A binder for this site on a putative lysozyme has to cope with mixed chemistry. Helical surface bearing both aliphatic and charged side chains lies beside a strand with polar backbone groups. Burying the greasy parts can pay, but any polar group buried along with them needs a partner to replace the water it loses.

The target sequence is: MMNERNGRHISLIDHVHQSIRNILFTRIGTRVEREEYGSLLPELLDMPLNDITLLRCNAAVVLAIARWEPRYQIEHAQTQVVPQNGSLAVQIQLSGSLNGNLQNYIIEA

The starting binder, a 114-residue nanobody, is: QVQLVESGGGLVQAGGSLRLSCAASGSISSLAFMGWYRQAPGKQRELVAAILDDGDTDYADSVKGRFTLSRDNAKNTVYLQMNSLKPEDTAVYYCNVVELRLYWGQGTQVTVSS

A model of the two together, with the target as the first chain:
Amino acid sequence: MMNERNGRHISLIDHVHQSIRNILFTRIGTRVEREEYGSLLPELLDMPLNDITLLRCNAAVVLAIARWEPRYQIEHAQTQVVPQNGSLAVQIQLSGSLNGNLQNYIIEA
Amino acid sequence: QVQLVESGGGLVQAGGSLRLSCAASGSISSLAFMGWYRQAPGKQRELVAAILDDGDTDYADSVKGRFTLSRDNAKNTVYLQMNSLKPEDTAVYYCNVVELRLYWGQGTQVTVSS
């Protein structure tokens, strides 16, 4: 059993997952400085979730990850509305690589 | 399905210019995000320039002021004007289209000699 090594690998995966979430759900311009960290996703999620908004969400996700989390090389991203707890939620499915290994993420808003 | 055709790459001396173009064919929304990434040997792929449906653009800091992205929505084509090229701009440049899925071109080589 290589639990400790698996734990370290899982920890990197979890750190990147946390980094992606932090990027996507930080509004651009929330810092005092001229810092562009974050994404447009929070603003877009306040709008009606029609096909146009979902397309803009997908673009915002891809752009923000490419800019602020370059360790994750995105190959596919898909933003969609899914049923959740009797209402609708936005789900972002990411596929790509992390340090040369295939790594998928599901990001829920 | 979307097919991307890239052109305009090549060899150029430092300080020179190149213009890349990427035409998207097939059925895409006029609201699609389109842009350029690049990958140098042994490096990770990085965003170079991107344009949204409303004309807003984003540039990597390393190319701001030197590269200009433009889009012809009627032709679903983006152009990357690359001026004041440096050897560190040497890379394979990939066109990218984002709708509900990502589409990538095959890449075009840009080589800047000193």
């Amino acid at each position: 059993m290589m639990n400790e090594r698996n734990g370290r690998h899982i920890s990197l995966i979890d750190h990147v997952h946390q980094s992606i979430r932090n990027i996507l759900f930080t509004r651009i311009g929330t810092r005092v400085e001229r810092e562009e960290y974050g994404s447009l996703l929070p603003e877009l999620l306040d709008m009606p979730l029609n096909d146009i908004t979902l397309l803009r969400c997908n673009a915002a996700v891809v752009l923000a990850i490419a800019r602020w989390e370059p360790r994750y090389q995105i190959e596919h991203a898909q933003t969609q509305v899914v049923p959740q707890n009797g209402s609708l939620a936005v789900q972002i499915q990411l596929s790509g690589s992390l340090n040369g290994n295939l790594q998928n993420y599901i990001i829920e808003a | 399905q979307v097919q991307l055709v890239e052109s305009g790459g090549g060899l150029v001396q430092a300080g020179g210019s190149l213009r890349l173009s990427c035409a998207a064919s097939g059925s895409i929304s006029s609201l699609a995000f389109m842009g350029w990434y690049r990958q140098a040997p042994g490096k990770q792929r990085e965003l170079v320039a991107a344009i949204l449906d409303d004309g807003d653009t984003d540039y990597a800091d390393s190319v701001k002021g030197r590269f200009t992205l433009s889009r012809d929505n009627a032709k679903n084509t983006v152009y990357l004007q690359m001026n004041s090229l440096k050897p560190e701009d040497t890379a394979v440049y990939y066109c990218n289209v984002v709708e509900l899925r990502l589409y990538w071109g095959q890449g075009t080589q840009v080589t800047v000699s000193s």

Residues are numbered sequentially along each chain, not by an antibody scheme. All structures and binding effects here are computed, and none has been tested by experiment. The starting design, which has no reliably modelled binding position, is the current lead until a candidate displaces it.

## Candidate 1: D53Q and D54Q

Changing the binder's CDR2 with D53Q and D54Q makes the modelled interaction weaker. Neutral amides replace both carboxylates, but neither version docks convincingly, so contacts cannot explain the loss.

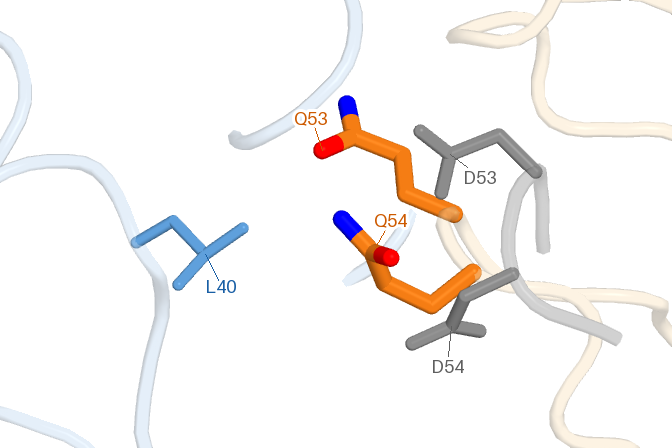
D53Q and D54Q near target L40, with the old binder laid onto the new pose, old side chains gray, new ones orange and target residues blue. The close-ups each come from a single predicted structure, whose polar contacts are dashed; only those that persist from model to model count as bonds in the text.

## Candidate 2: A50L

A50L, also in CDR2, is predicted to be damaging. Leucine adds hydrophobic bulk, yet the binder's placement remains uncertain.

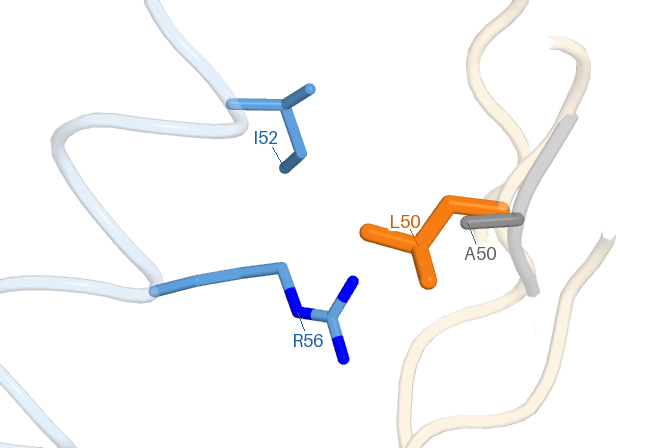
A50L near target I52 and R56, with the old binder laid onto the new pose.

## Candidate 3: D53K and D58N

The pair D53K and D58N is inferior by the score. CDR2 has one charge reversed and another removed, and no dependable interface emerges to show which matters.

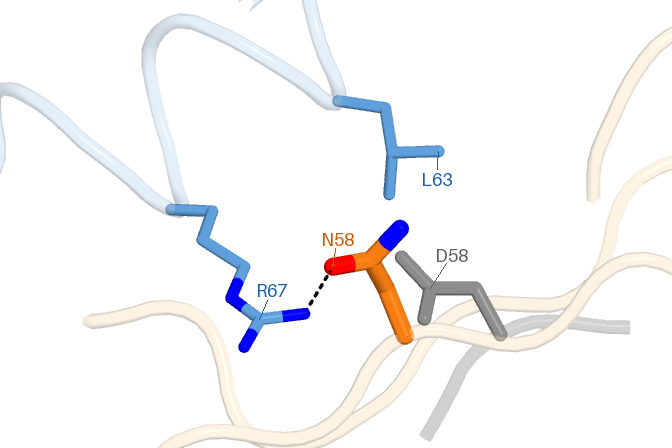
D58N with target L63 and R67.

## Candidate 4: A32L and F33I

With A32L and F33I in CDR1, the modelled interaction gets weaker. A methyl group and an aromatic ring become branched aliphatic side chains, without settling how the binder sits.

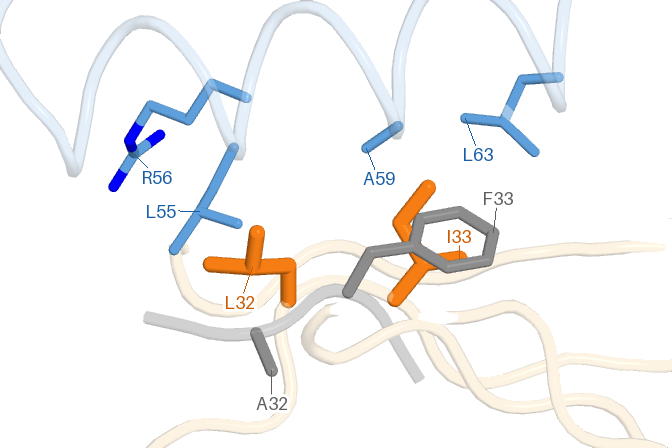
A32L and F33I with target L55, R56, A59 and L63.

## Candidate 5: L52S and E99R

Combining L52S in CDR2 with E99R in CDR3 is predicted to be damaging. The binder gives up a hydrophobic side chain and turns an acid into a base. The complex is too uncertain to assign a cause.

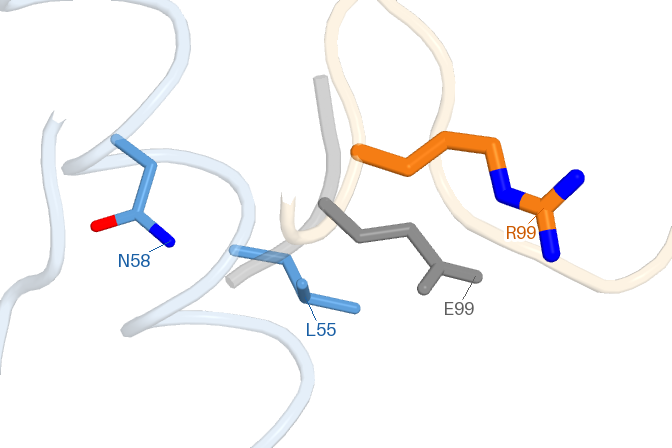
E99R with target L55 and N58.

## Candidate 6: L100N

L100N in CDR3 scores as inferior to the current lead. Asparagine is branched like leucine but polar, and the binder still finds no clear docking position.

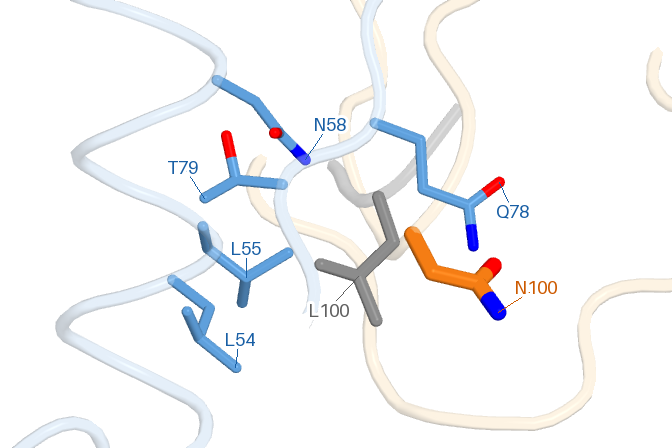
L100N with target L54, L55, N58, Q78 and T79.

## Candidate 7: L100G

L100G weakens the modelled interaction. Glycine removes the side chain and loosens the backbone, again leaving no trustworthy contacts to read.

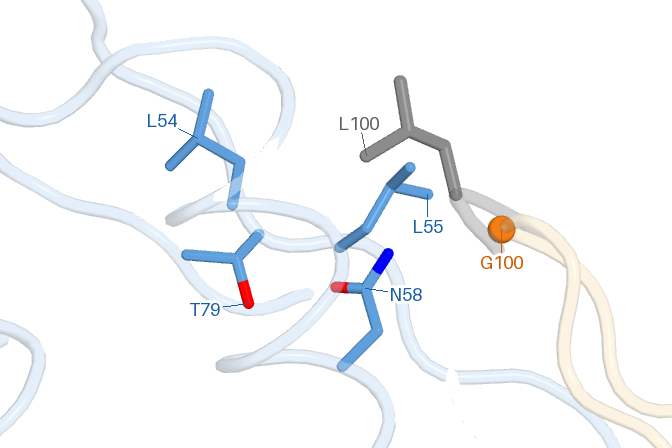
L100G with target L54, L55, N58 and T79.

## Candidate 8: L100V

L100V is predicted to be damaging. Valine stays hydrophobic but is shorter and branches nearer the backbone. Docking remains unresolved, though the results at this position suggest that leucine's size and shape matter along with its hydrophobicity.

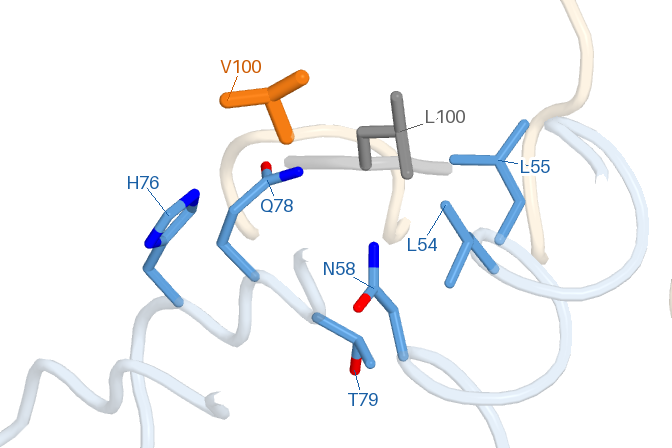
L100V with target L54, L55, N58, H76, Q78 and T79.

## Candidate 9: V98I and R101T

V98I and R101T, both in CDR3, make the modelled interaction much stronger. The binder now adopts a well-defined position. Its I98 rests against the target's helical residues N58, A59, V62 and L63, while its T101 hydrogen-bonds to H76 on the target's strand.

Isoleucine's extra carbon may fill the helical surface better, and threonine may be easier to accommodate than a long, charged arginine. The mutations arrive together, so neither can claim the gain alone. Both carry forward in the current lead.

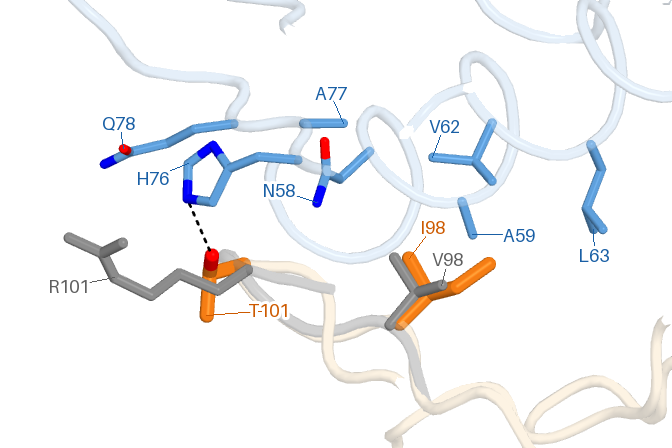
V98I and R101T with target N58, A59, V62, L63, H76, A77 and Q78.

## Candidate 10: I98N

I98N is predicted to be severely damaging. The binder's asparagine hydrogen-bonds to target N58, including its backbone, and still touches A59 and V62, but it loses L63. Elsewhere, binder L102 gains packing and a backbone hydrogen bond with target A77, binder T101 loses its bond to H76, and binder D61 approaches the like-charged target E35.

The likely lesson is that new hydrogen bonds do not repay the cost of putting an amide on a largely nonpolar patch.

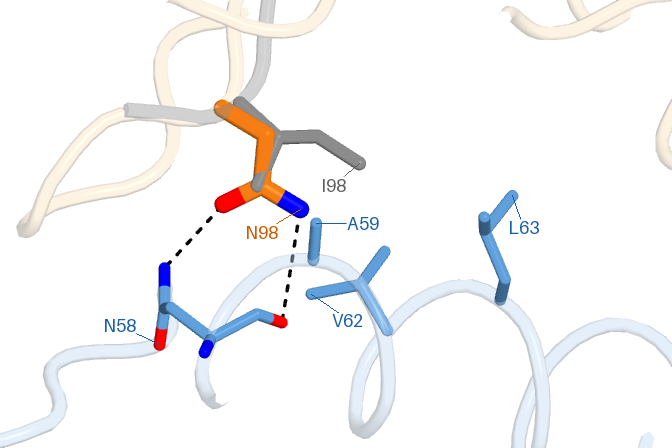
I98N with target N58, A59, V62 and L63.

## Candidate 11: D58G and L100V

Together, D58G in CDR2 and L100V in CDR3 leave the modelled interaction far weaker. In the current lead, binder D58 only grazes target R67, whereas binder L100 lies against target L54 and L55. With both replaced, the defined binding position disappears.

Lost leucine packing is a plausible cause, since L100V was also unfavorable alone in the starting design. The glycine may contribute too.

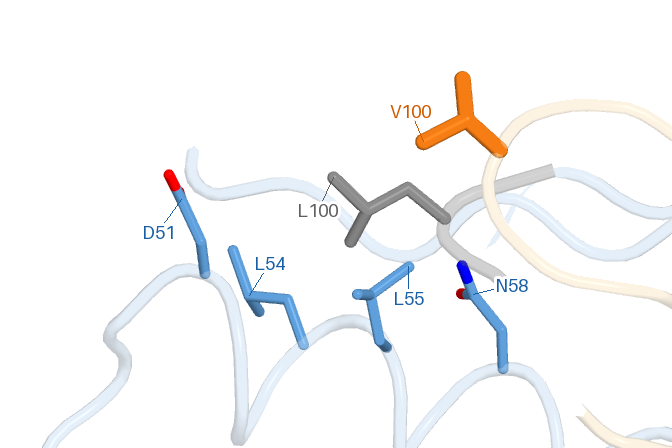
L100V with target D51, L54, L55 and N58.

## Candidate 12: E99Q

E99Q in CDR3 is predicted to be strongly advantageous. Glutamine keeps the backbone hydrogen bond that glutamate made to target N58 and adds packing against target L55. Binder L102 gains contact with target A77, although binder Y37 loses target A66 and the bond from binder T101 to target H76 disappears.

Glutamine has nearly the shape of glutamate without the charge, so it probably pays less to shed water beside a leucine. E99Q joins the current lead.

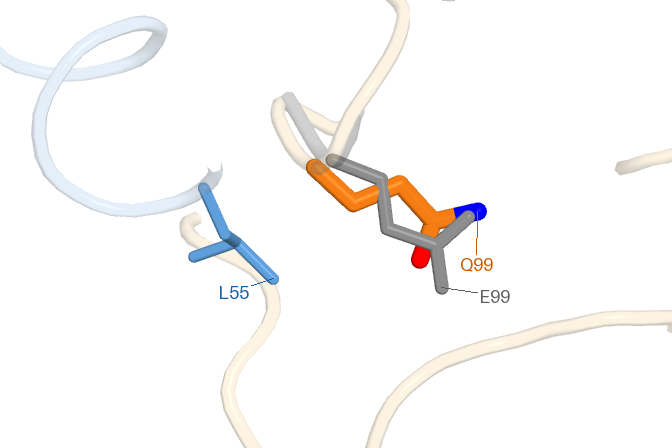
E99Q with target L55.

## Candidate 13: F33T and D56E

F33T in CDR1, paired with D56E in CDR2, is superior by the score. The binder's phenylalanine lay against target L55, R56 and A59, while threonine only brushes A59 and L63. Binder D56 had no persistent partner, and E56 just reaches target R31. Binder A50 now packs against target L63.

Removing the ring may let the binder settle differently on the helix, but these light contacts do not fully explain the gain or apportion it. Both mutations are kept in the current lead.

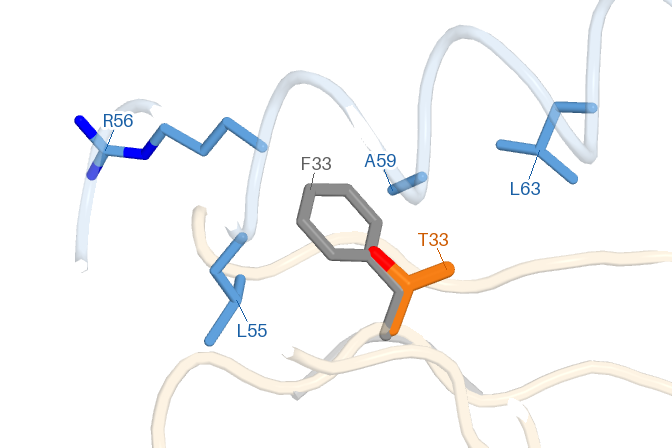
F33T with target L55, R56, A59 and L63.

## Candidate 14: L100I and L102F

The CDR3 mutations L100I and L102F weaken the modelled interaction sharply. Binder I100 retains the backbone hydrogen bond to target N58 but no longer packs against L54 and L55. Binder F102 keeps leucine's contacts with target V62, I74, H76 and A77 and adds E75. Meanwhile, binder W104 loses its hydrogen bond to the backbone of target I74, and binder D53 loses packing against target R56.

Isoleucine's earlier branch may fit poorly, as valine's seems to, or the larger ring may shift the loop. This pair cannot separate those explanations.

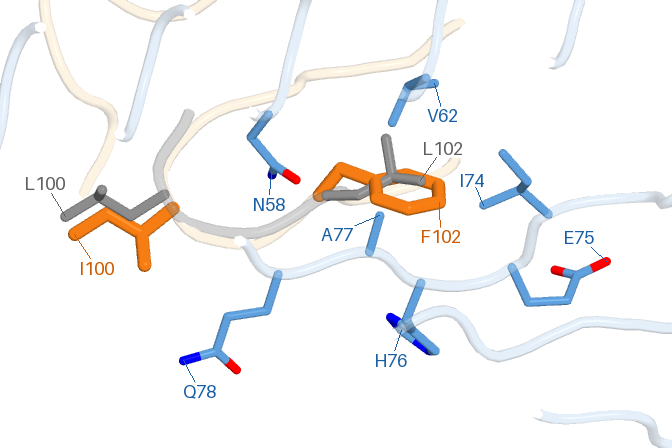
L100I and L102F with target N58, V62, I74, E75, H76, A77 and Q78.

## Candidate 15: D53P and D54T

D53P with D54T in CDR2 is predicted to be damaging. Binder D53 packs against target R56 and forms a salt bridge with it, and proline does neither. Binder position 54 has no lasting contact before or after. The lost charge pair is the likeliest cause, although proline may also distort the loop.

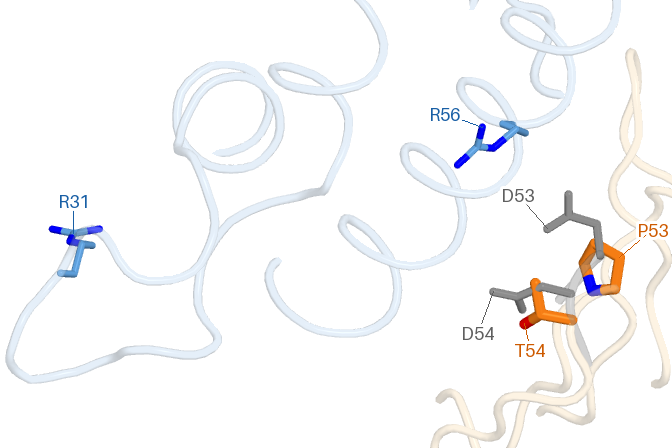
D53P and D54T with target R31 and R56.

## Candidate 16: L31I and I98V

Making L31I in CDR1 and I98V in CDR3 gives an inferior design by the score. Binder position 31 touches target I52 and L55 with either residue. Binder V98 keeps target N58, A59 and V62 but falls short of L63. Binder D53 also loses packing against target R56, as does binder L102 against target V62.

Both valine and asparagine at position 98 miss L63, which suggests that isoleucine's reach matters, though L31I could share the blame here.

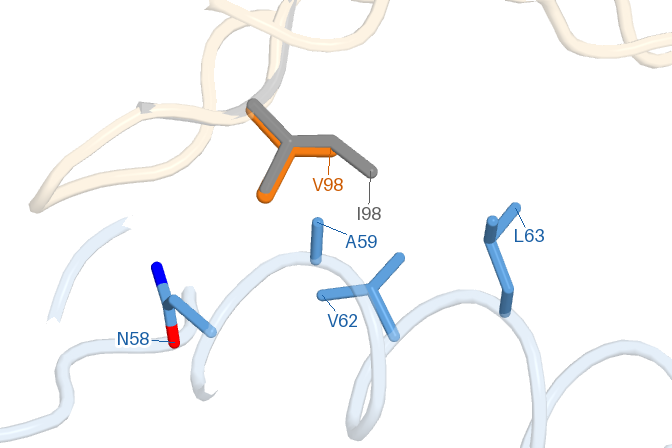
I98V with target N58, A59, V62 and L63.

## The resulting design and its site

Candidate 13 is the best design overall, carrying F33T, D56E, V98I, E99Q and R101T. Its interface is confidently modelled, and its predicted binding is far stronger than that of the start.

Its sequence is: QVQLVESGGGLVQAGGSLRLSCAASGSISSLATMGWYRQAPGKQRELVAAILDDGETDYADSVKGRFTLSRDNAKNTVYLQMNSLKPEDTAVYYCNVIQLTLYWGQGTQVTVSS

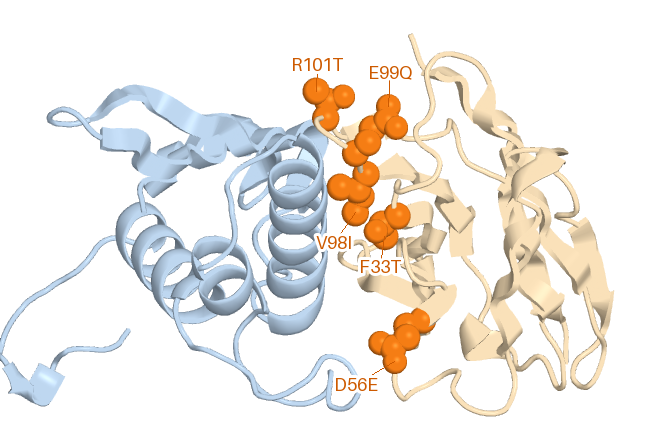
The whole final complex, with the target pale blue, the binder pale orange and side chains that differ from the start as orange spheres.

The predictions favor well-fitted aliphatic side chains along the target's helical face. In CDR3, that means isoleucine at 98 reaching target L63, leucine at 100 against L54 and L55, and leucine at 102 spanning V62 and the strand. Neutral glutamine suits binder position 99 beside target L55. Binder L31 covers target I52 and L55, binder L47, A50 and L52 gather around target L63, and binder Y37 meets target A66.

Polar partners complete the modelled interface. Binder D53 and D58 form salt bridges with target R56 and R67. In the framework, R45 pairs with target E75, and both R45 and W104 hydrogen-bond to the strand's backbone. Threonine at binder positions 33 and 101 is compatible with this fit, though neither was tested alone.

The predictions argue against a polar side chain at binder position 98, a charge at 99, and shorter, polar or β-branched replacements for L100. More tentatively, since the evidence comes from paired mutations, they also disfavor shortening I98, putting a ring at 102, and removing the acids at 53 and 58.